# Nanobody replacements against an HTH arsR-type protein

The target is a bacterial HTH arsR-type domain-containing protein.

Target sequence: MTMVAGPPWDGLDKIIHVRARLGIVASLAARGAMSFGDLKETLEMSDGNLSVHVRTLEEAGYLEVTKEFVRRRPRTTMRLTTRGEQAFRDYVDCLESIVSPNNKR

Starting nanobody, numbered sequentially: QVQLQESGGGLVQAGGSLRLSCAASGNLDDDYVLGWYRQAPGKERELVASILDGILTIYADSVKGRFTISRDNAKNTVYLQMNSLKPEDTAVYYCAAIDLSRPGFHSFFFGGYQYWGQGTQVTVSS

Co-folded model of the target and the binder:
Amino acid sequence: MTMVAGPPWDGLDKIIHVRARLGIVASLAARGAMSFGDLKETLEMSDGNLSVHVRTLEEAGYLEVTKEFVRRRPRTTMRLTTRGEQAFRDYVDCLESIVSPNNKR
Amino acid sequence: QVQLQESGGGLVQAGGSLRLSCAASGNLDDDYVLGWYRQAPGKERELVASILDGILTIYADSVKGRFTISRDNAKNTVYLQMNSLKPEDTAVYYCAAIDLSRPGFHSFFFGGYQYWGQGTQVTVSS
Repeated sequence: MTMVAGPPWDGLDKIIHVRARLGIVASLAARGAMSFGDLKETLEMSDGNLSVHVRTLEEAGYLEVTKEFVRRRPRTTMRLTTRGEQAFRDYVDCLESIVSPNNKR
Repeated sequence: QVQLQESGGGLVQAGGSLRLSCAASGNLDDDYVLGWYRQAPGKERELVASILDGILTIYADSVKGRFTISRDNAKNTVYLQMNSLKPEDTAVYYCAAIDLSRPGFHSFFFGGYQYWGQGTQVTVSS
């Protein structure tokens, strides 16, 4: 079976290929580290929904969560890991192959 | 099954702008990649832009910075905003969709989109 760019067996990473998680990963790739609040506002998600998907991505090793205190306020910050950055690039490469499959060079 | 209807084509001067719309009907609950392709006389059909879930966009190098693809999920509509138009942009523009949730898409879509509109003519005069 001819494979598209990216992983050998399924070109579209199942962890990233969920609307909520694609939104999270794409936002972090574009903006770098984001607070939980900023990400929630950007994606228009509830706290619970965002928390579930962030946990899934964290368990996959695609993002890391840092909890800090800024002026005595708790602040949760997310960023993509190196593995997450690579997984997202592979996902994008696969999608590009799907949408432009016959373009020779 | 999905049906696609393009609108918004026409004649425009170089440097001008045009907005194409593609209304989709049918079951678009699945994850679809929606896109715009174009074909000039005597040339092969080429990708212009595509969008997944209103989030991830891909553009041909020749249109980056000038064209913007967007999607209104509430209206099941995808748009192509075309700015700074050049005579080289003259072509028939097609809306297309791929349903990424269907089994076997690798073998079927290695080389093409699953659903296509009828096309709309865009002519850019000097």

All structures and outcomes here are a structural model's predictions, plausible but untested by experiment.

## F108Y

Binder F108, in CDR3, has no consistent contact with the target. What happens when it becomes tyrosine?

Result: The replacement is predicted to be beneficial, and this design becomes the baseline. Y108 also lacks a lasting contact, although binder I98 now touches target I98. Any benefit seems indirect.

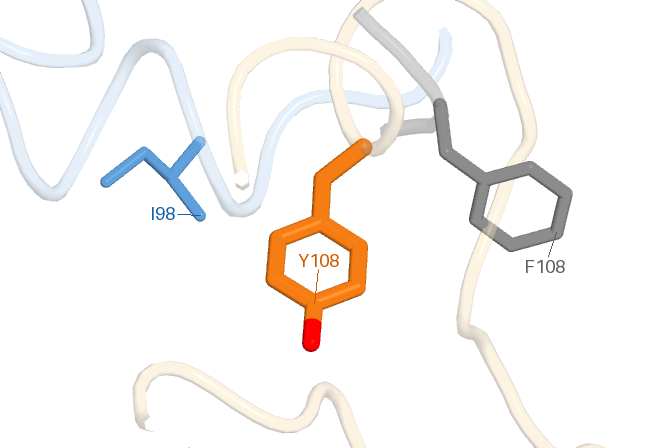
F108Y near target I98, with the old binder overlaid on the new pose (old side chain gray, new orange, target residues blue). Only one of the repeated predictions is pictured each time, with dashes for its possible hydrogen bonds; a bond that most other predictions lack is treated as absent in the text.

## L52F/I55Q

In CDR2, binder L52 rests against target L22, Y91 and L95, and binder I55 against target R19, L22 and G23. How do phenylalanine and glutamine fare in their places?

Result: Predicted affinity falls sharply, so the baseline stays. No reliable binding pose emerges. Extra bulk or polarity may disturb this largely hydrophobic patch, but the design cannot separate the two replacements.

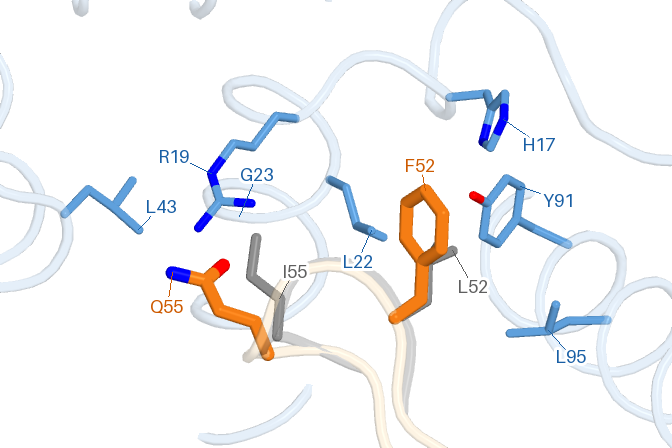
L52F/I55Q overlaid on the baseline pose, near target R19, L22, G23, Y91 and L95.

## I58Y/F105V

Binder I58, in CDR2, lies against target L95 and E96, while F105 in CDR3 has no regular partner. What do tyrosine and valine do here?

Result: The pair is predicted to be severely damaging and is dropped. The nanobody cannot be placed with confidence. Tyrosine may crowd the target helix, though F105V could also contribute.

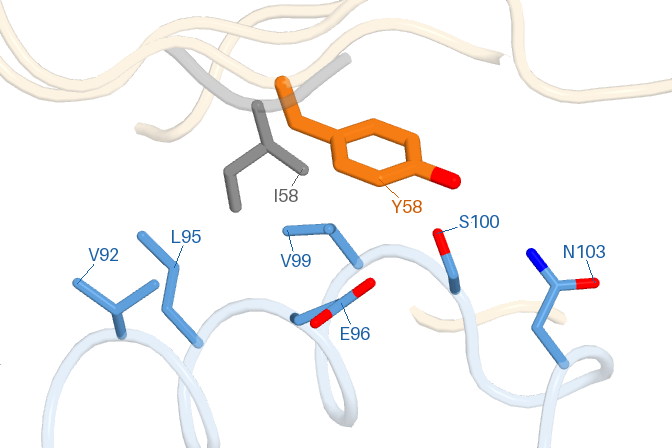
I58Y beside target V92, L95, E96 and V99.

## I55W/F109W

Binder I55 touches target R19, L22 and G23, and F109 in CDR3 only grazes target S97. What if both become tryptophan?

Result: The design greatly underperforms the baseline in silico and is set aside. Its binding position is uncertain. A large indole may fit poorly where isoleucine met the helix, but neither replacement is isolated.

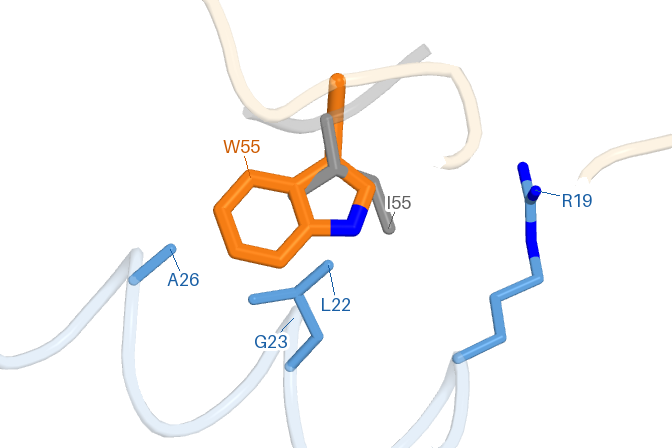
I55W overlaid on the baseline pose, near target R19, L22, G23 and A26.

## I55G

What follows when glycine replaces binder I55, removing the side chain that meets target R19, L22 and G23?

Result: The replacement is predicted to be strongly deleterious, and I55 stays. No convincing complex forms in the model. Lost hydrophobic packing and a more flexible CDR2 are both plausible causes.

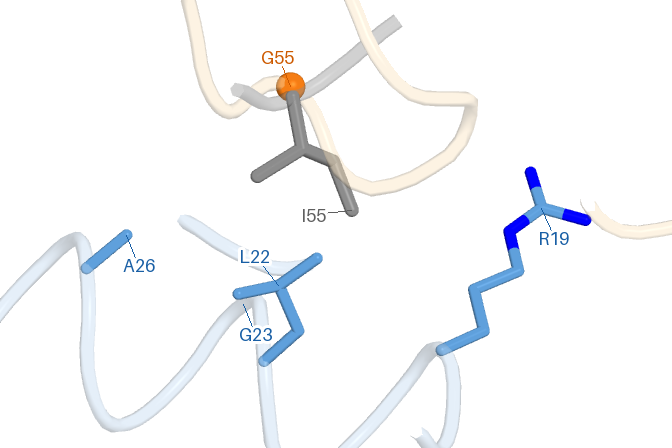
I55G beside target R19, L22, G23 and A26.

## P103L/F110S

Neither P103 nor F110 in the binder's CDR3 keeps contact with the target. How do leucine and serine compare?

Result: Predicted affinity rises, and both replacements join F108Y in the baseline. L103 settles against target W9 and I98, while S110 has no regular partner. Binder Y108 now reaches target P8 and N103, and binder F109 reaches target W9. Leucine's nonpolar surface, or release from proline's rigid backbone, may help the loop engage, though serine could share the credit.

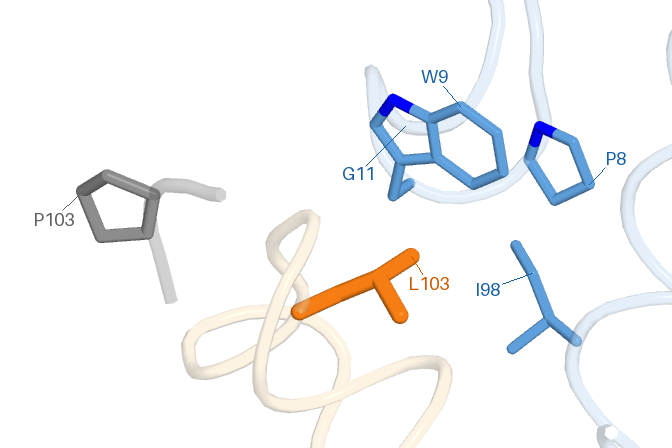
P103L near target P8, W9, G11 and I98, with the old binder overlaid on the new pose.

## L52F

Binder L52 now sits against target H17, L22 and Y91. What does phenylalanine do on its own?

Result: It is predicted to be deleterious, so L52 stays. F52 keeps target H17 and L22 but trades Y91 for L95. Binder Y37 loses its packing against target V99, and binder Y113 its hydrogen bond to target N103. The larger ring may unsettle the fit beyond CDR2.

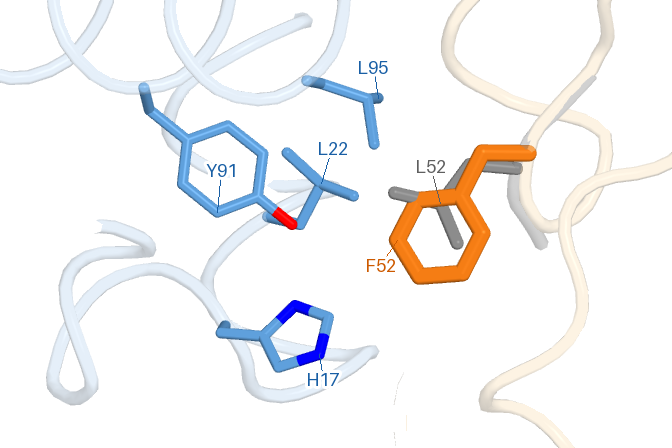
L52F among target H17, L22, Y91 and L95.

## G112V

Binder G112, in CDR3, makes no sustained target contact. What is the effect of valine there?

Result: Predicted affinity falls, and glycine is retained. V112 touches target I98, but binder Y108 and Y113 both lose target N103. A branched residue may restrict a loop shape that glycine permits, outweighing the added contact.

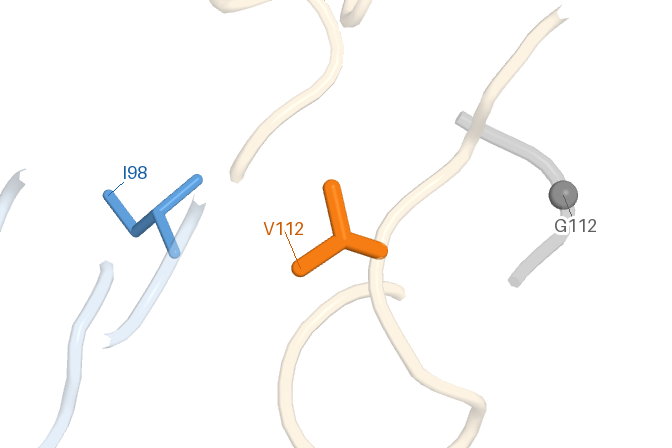
G112V near target I98, with the old binder overlaid on the new pose.

## D53S/F109Y

Binder D53, in CDR2, leans on target R19 and shares a backbone hydrogen bond with it. Binder F109 touches target W9, K104 and R105. What do serine and tyrosine change?

Result: The pair is predicted to be neutral, leaving the baseline unchanged. S53 keeps only the hydrogen bond, and Y109 keeps target W9 and R105. A new salt bridge between binder D30 and target R19 may offset the lost packing.

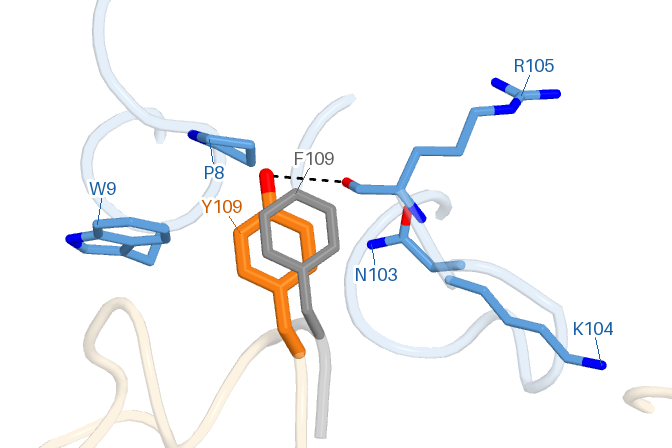
F109Y beside target W9, K104 and R105.

## D53S/L103D

Binder D53 meets target R19, and binder L103 lies against target W9 and I98. What happens with serine and aspartate, respectively?

Result: The design underperforms in silico and is not kept. S53 holds the backbone bond, but D103 has no stable contact and the pose shifts. Binder D31, Y108 and F109 lose contacts with target H17, N103 and W9, respectively, and binder R102 approaches the similarly charged target K14. Since D53S was tolerated alongside F109Y, a charge facing a hydrophobic patch is the likelier cause.

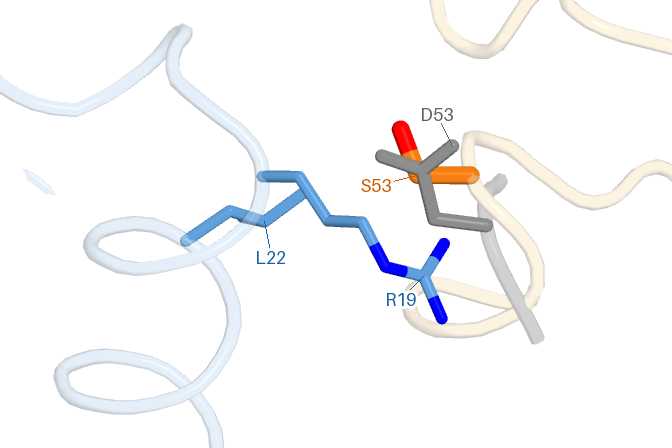
D53S beside target R19 and L22.

## D53Y

How does tyrosine fare in place of binder D53, which contacts only target R19?

Result: It is predicted to be tolerated, without a gain, and D53 stays. Y53 spreads across target H17, R19 and L22 but lacks the backbone bond. Binder I55 loses target L22, and binder Y113 its bond to target N103. Gains and losses appear to cancel.

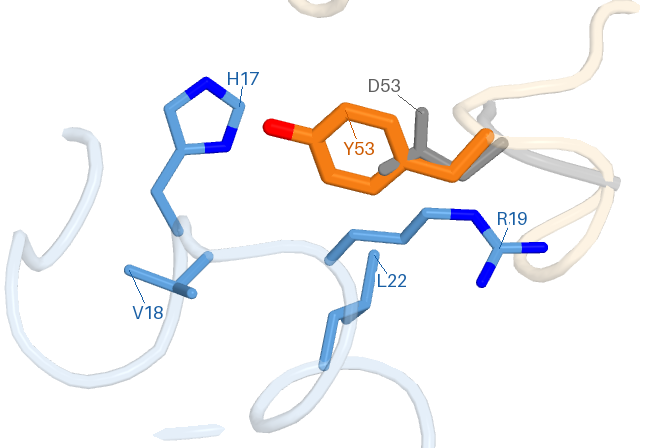
D53Y beside target H17, V18, R19 and L22.

## D31Q/I55Y

Binder D31, in CDR1, touches and hydrogen bonds to target H17, while binder I55 rests on target L22 and G23. What comes of glutamine and tyrosine here?

Result: The pair is predicted to be damaging, and the baseline holds. Q31 keeps only the hydrogen bond. Y55 stays on target G23 but exchanges L22 for L43. Binder L100 gains target L95, while contacts with target P101 and N103 are lost. Position 55 again seems to suit a compact aliphatic side chain, although D31Q may contribute.

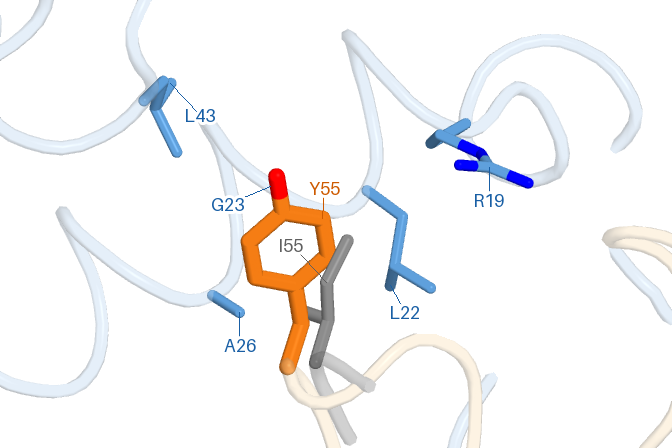
I55Y beside target L22, G23 and L43.

## L100E

Binder L100, in CDR3, touches target I98. What if it becomes glutamate?

Result: Predicted affinity falls steeply, so leucine remains. The model finds no dependable pose. Burying a carboxylate in these largely nonpolar surroundings probably costs too much of its hydration.

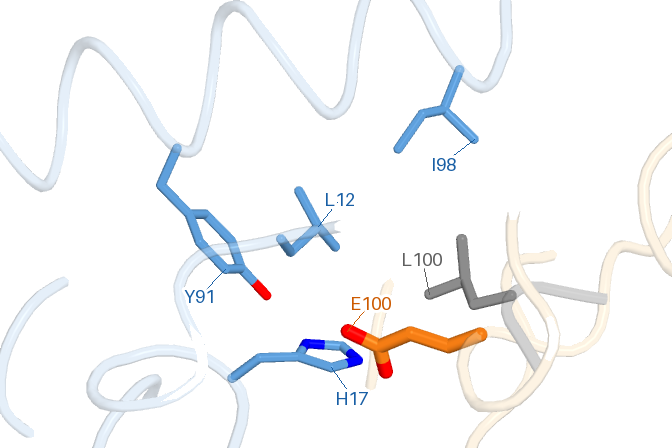
L100E overlaid on the baseline pose, near target L12, H17, Y91 and I98.

## I58K

Binder I58 lies against target L95 and E96. How does lysine compare?

Result: It is predicted to be highly deleterious and is discarded. The nanobody's placement becomes unclear. Although lysine could in principle pair with target E96, this site appears to depend on close hydrophobic packing.

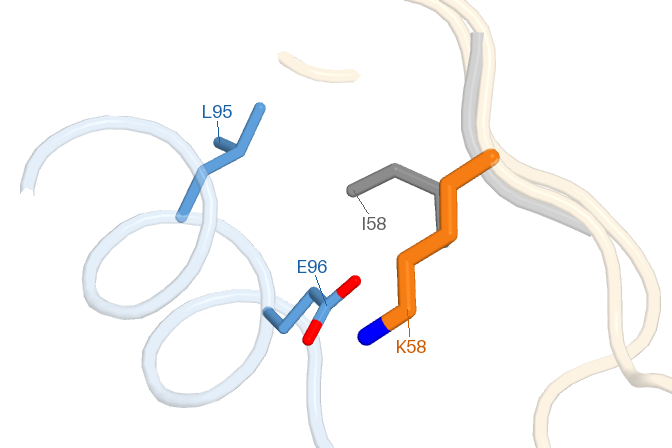
I58K overlaid on the baseline pose, near target L95 and E96.

## L56I/I98L

Binder L56, in CDR2, nestles among target L22, Y91, V92 and L95. Binder I98, in CDR3, just brushes target I98 and V99. What does exchanging these isomers do?

Result: The design underperforms the baseline in silico and is dropped. I56 trades target Y91 for F88, and L98 meets target I98 and V99 more fully. Binder Y37 loses packing against target V99, and binder Y113 its bond to target N103. With hydrophobicity nearly unchanged, branching probably matters at one or both sites.

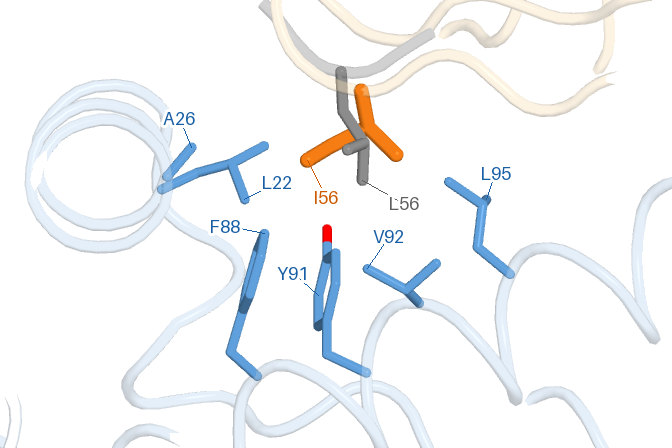
L56I among target L22, F88, Y91, V92 and L95.

## D53S

Binder D53 has both packing and a backbone hydrogen bond with target R19. What does serine alone do?

Result: Predicted affinity is essentially unchanged, and the baseline stays. The bond survives without the packing, suggesting that aspartate's side chain is dispensable. This also points to L103D as the harmful part of D53S/L103D.

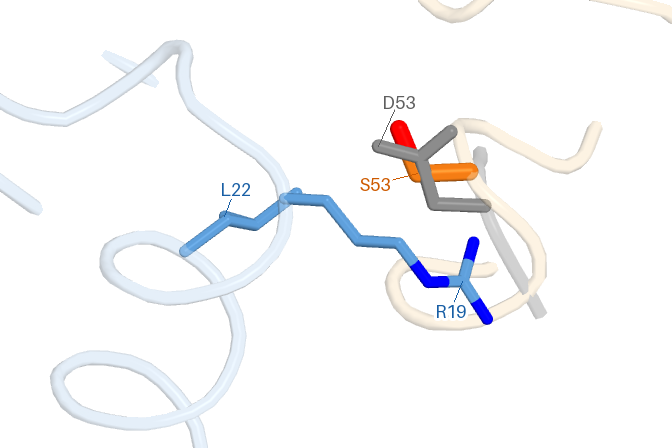
D53S with target R19 and L22.

## I58T/F109W

Binder I58 contacts target L95 and E96, and binder F109 contacts target W9, K104 and R105. How do threonine and tryptophan fare?

Result: The pair is predicted to be deleterious and is not adopted. T58 retains only target E96, W109 only target W9, and binder Y108 and Y113 lose target N103. Threonine may be too small and polar to cover target L95, while tryptophan may displace the target's tail; either could be responsible.

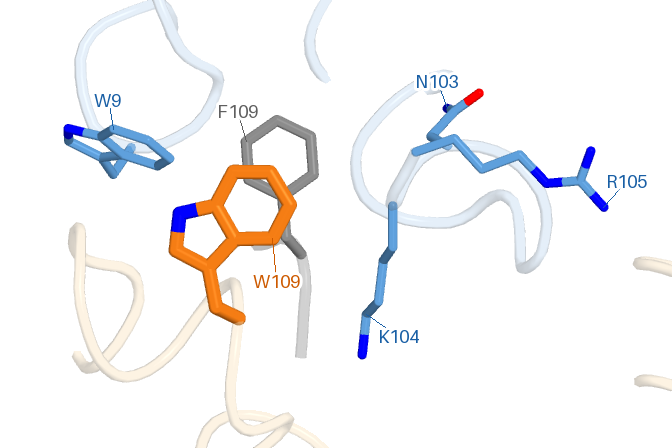
F109W beside target W9, N103, K104 and R105.

## F108Y/P103L/F110S

Which design is best overall? The one carrying F108Y/P103L/F110S, which far outperforms the starting nanobody in silico, with moderate confidence in its predicted interface.

Final sequence: QVQLQESGGGLVQAGGSLRLSCAASGNLDDDYVLGWYRQAPGKERELVASILDGILTIYADSVKGRFTISRDNAKNTVYLQMNSLKPEDTAVYYCAAIDLSRLGFHSYFSGGYQYWGQGTQVTVSS

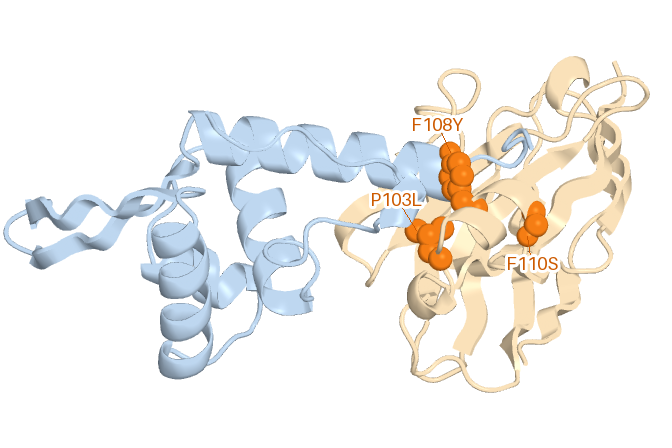
The whole complex, target pale blue and binder pale orange, with the side chains of F108Y/P103L/F110S as orange spheres.

## What does this target want from a binder?

The predictions favor medium-sized aliphatic side chains in CDR2: binder L52, I55, L56 and I58 cover the target helices around L22 and L95. Every design altering these residues fares worse. Binder position 53 is more forgiving, accepting aspartate, serine or tyrosine.

In CDR3, they favor hydrophobic L100 and L103 against target I98, with L103 and the aromatic F105, Y108 and F109 gathered around target W9. Hydrogen bonds complete the interface, including binder D31 to target H17, binder Y37 to the backbone of target V99, and binder Y113 to target N103 and the backbone of target I98.

The predictions argue against charge at binder positions 58, 100 and 103, extra bulk at 52 or 112, and glycine at 55. A new contact is no assurance of higher predicted affinity when others are lost to make it.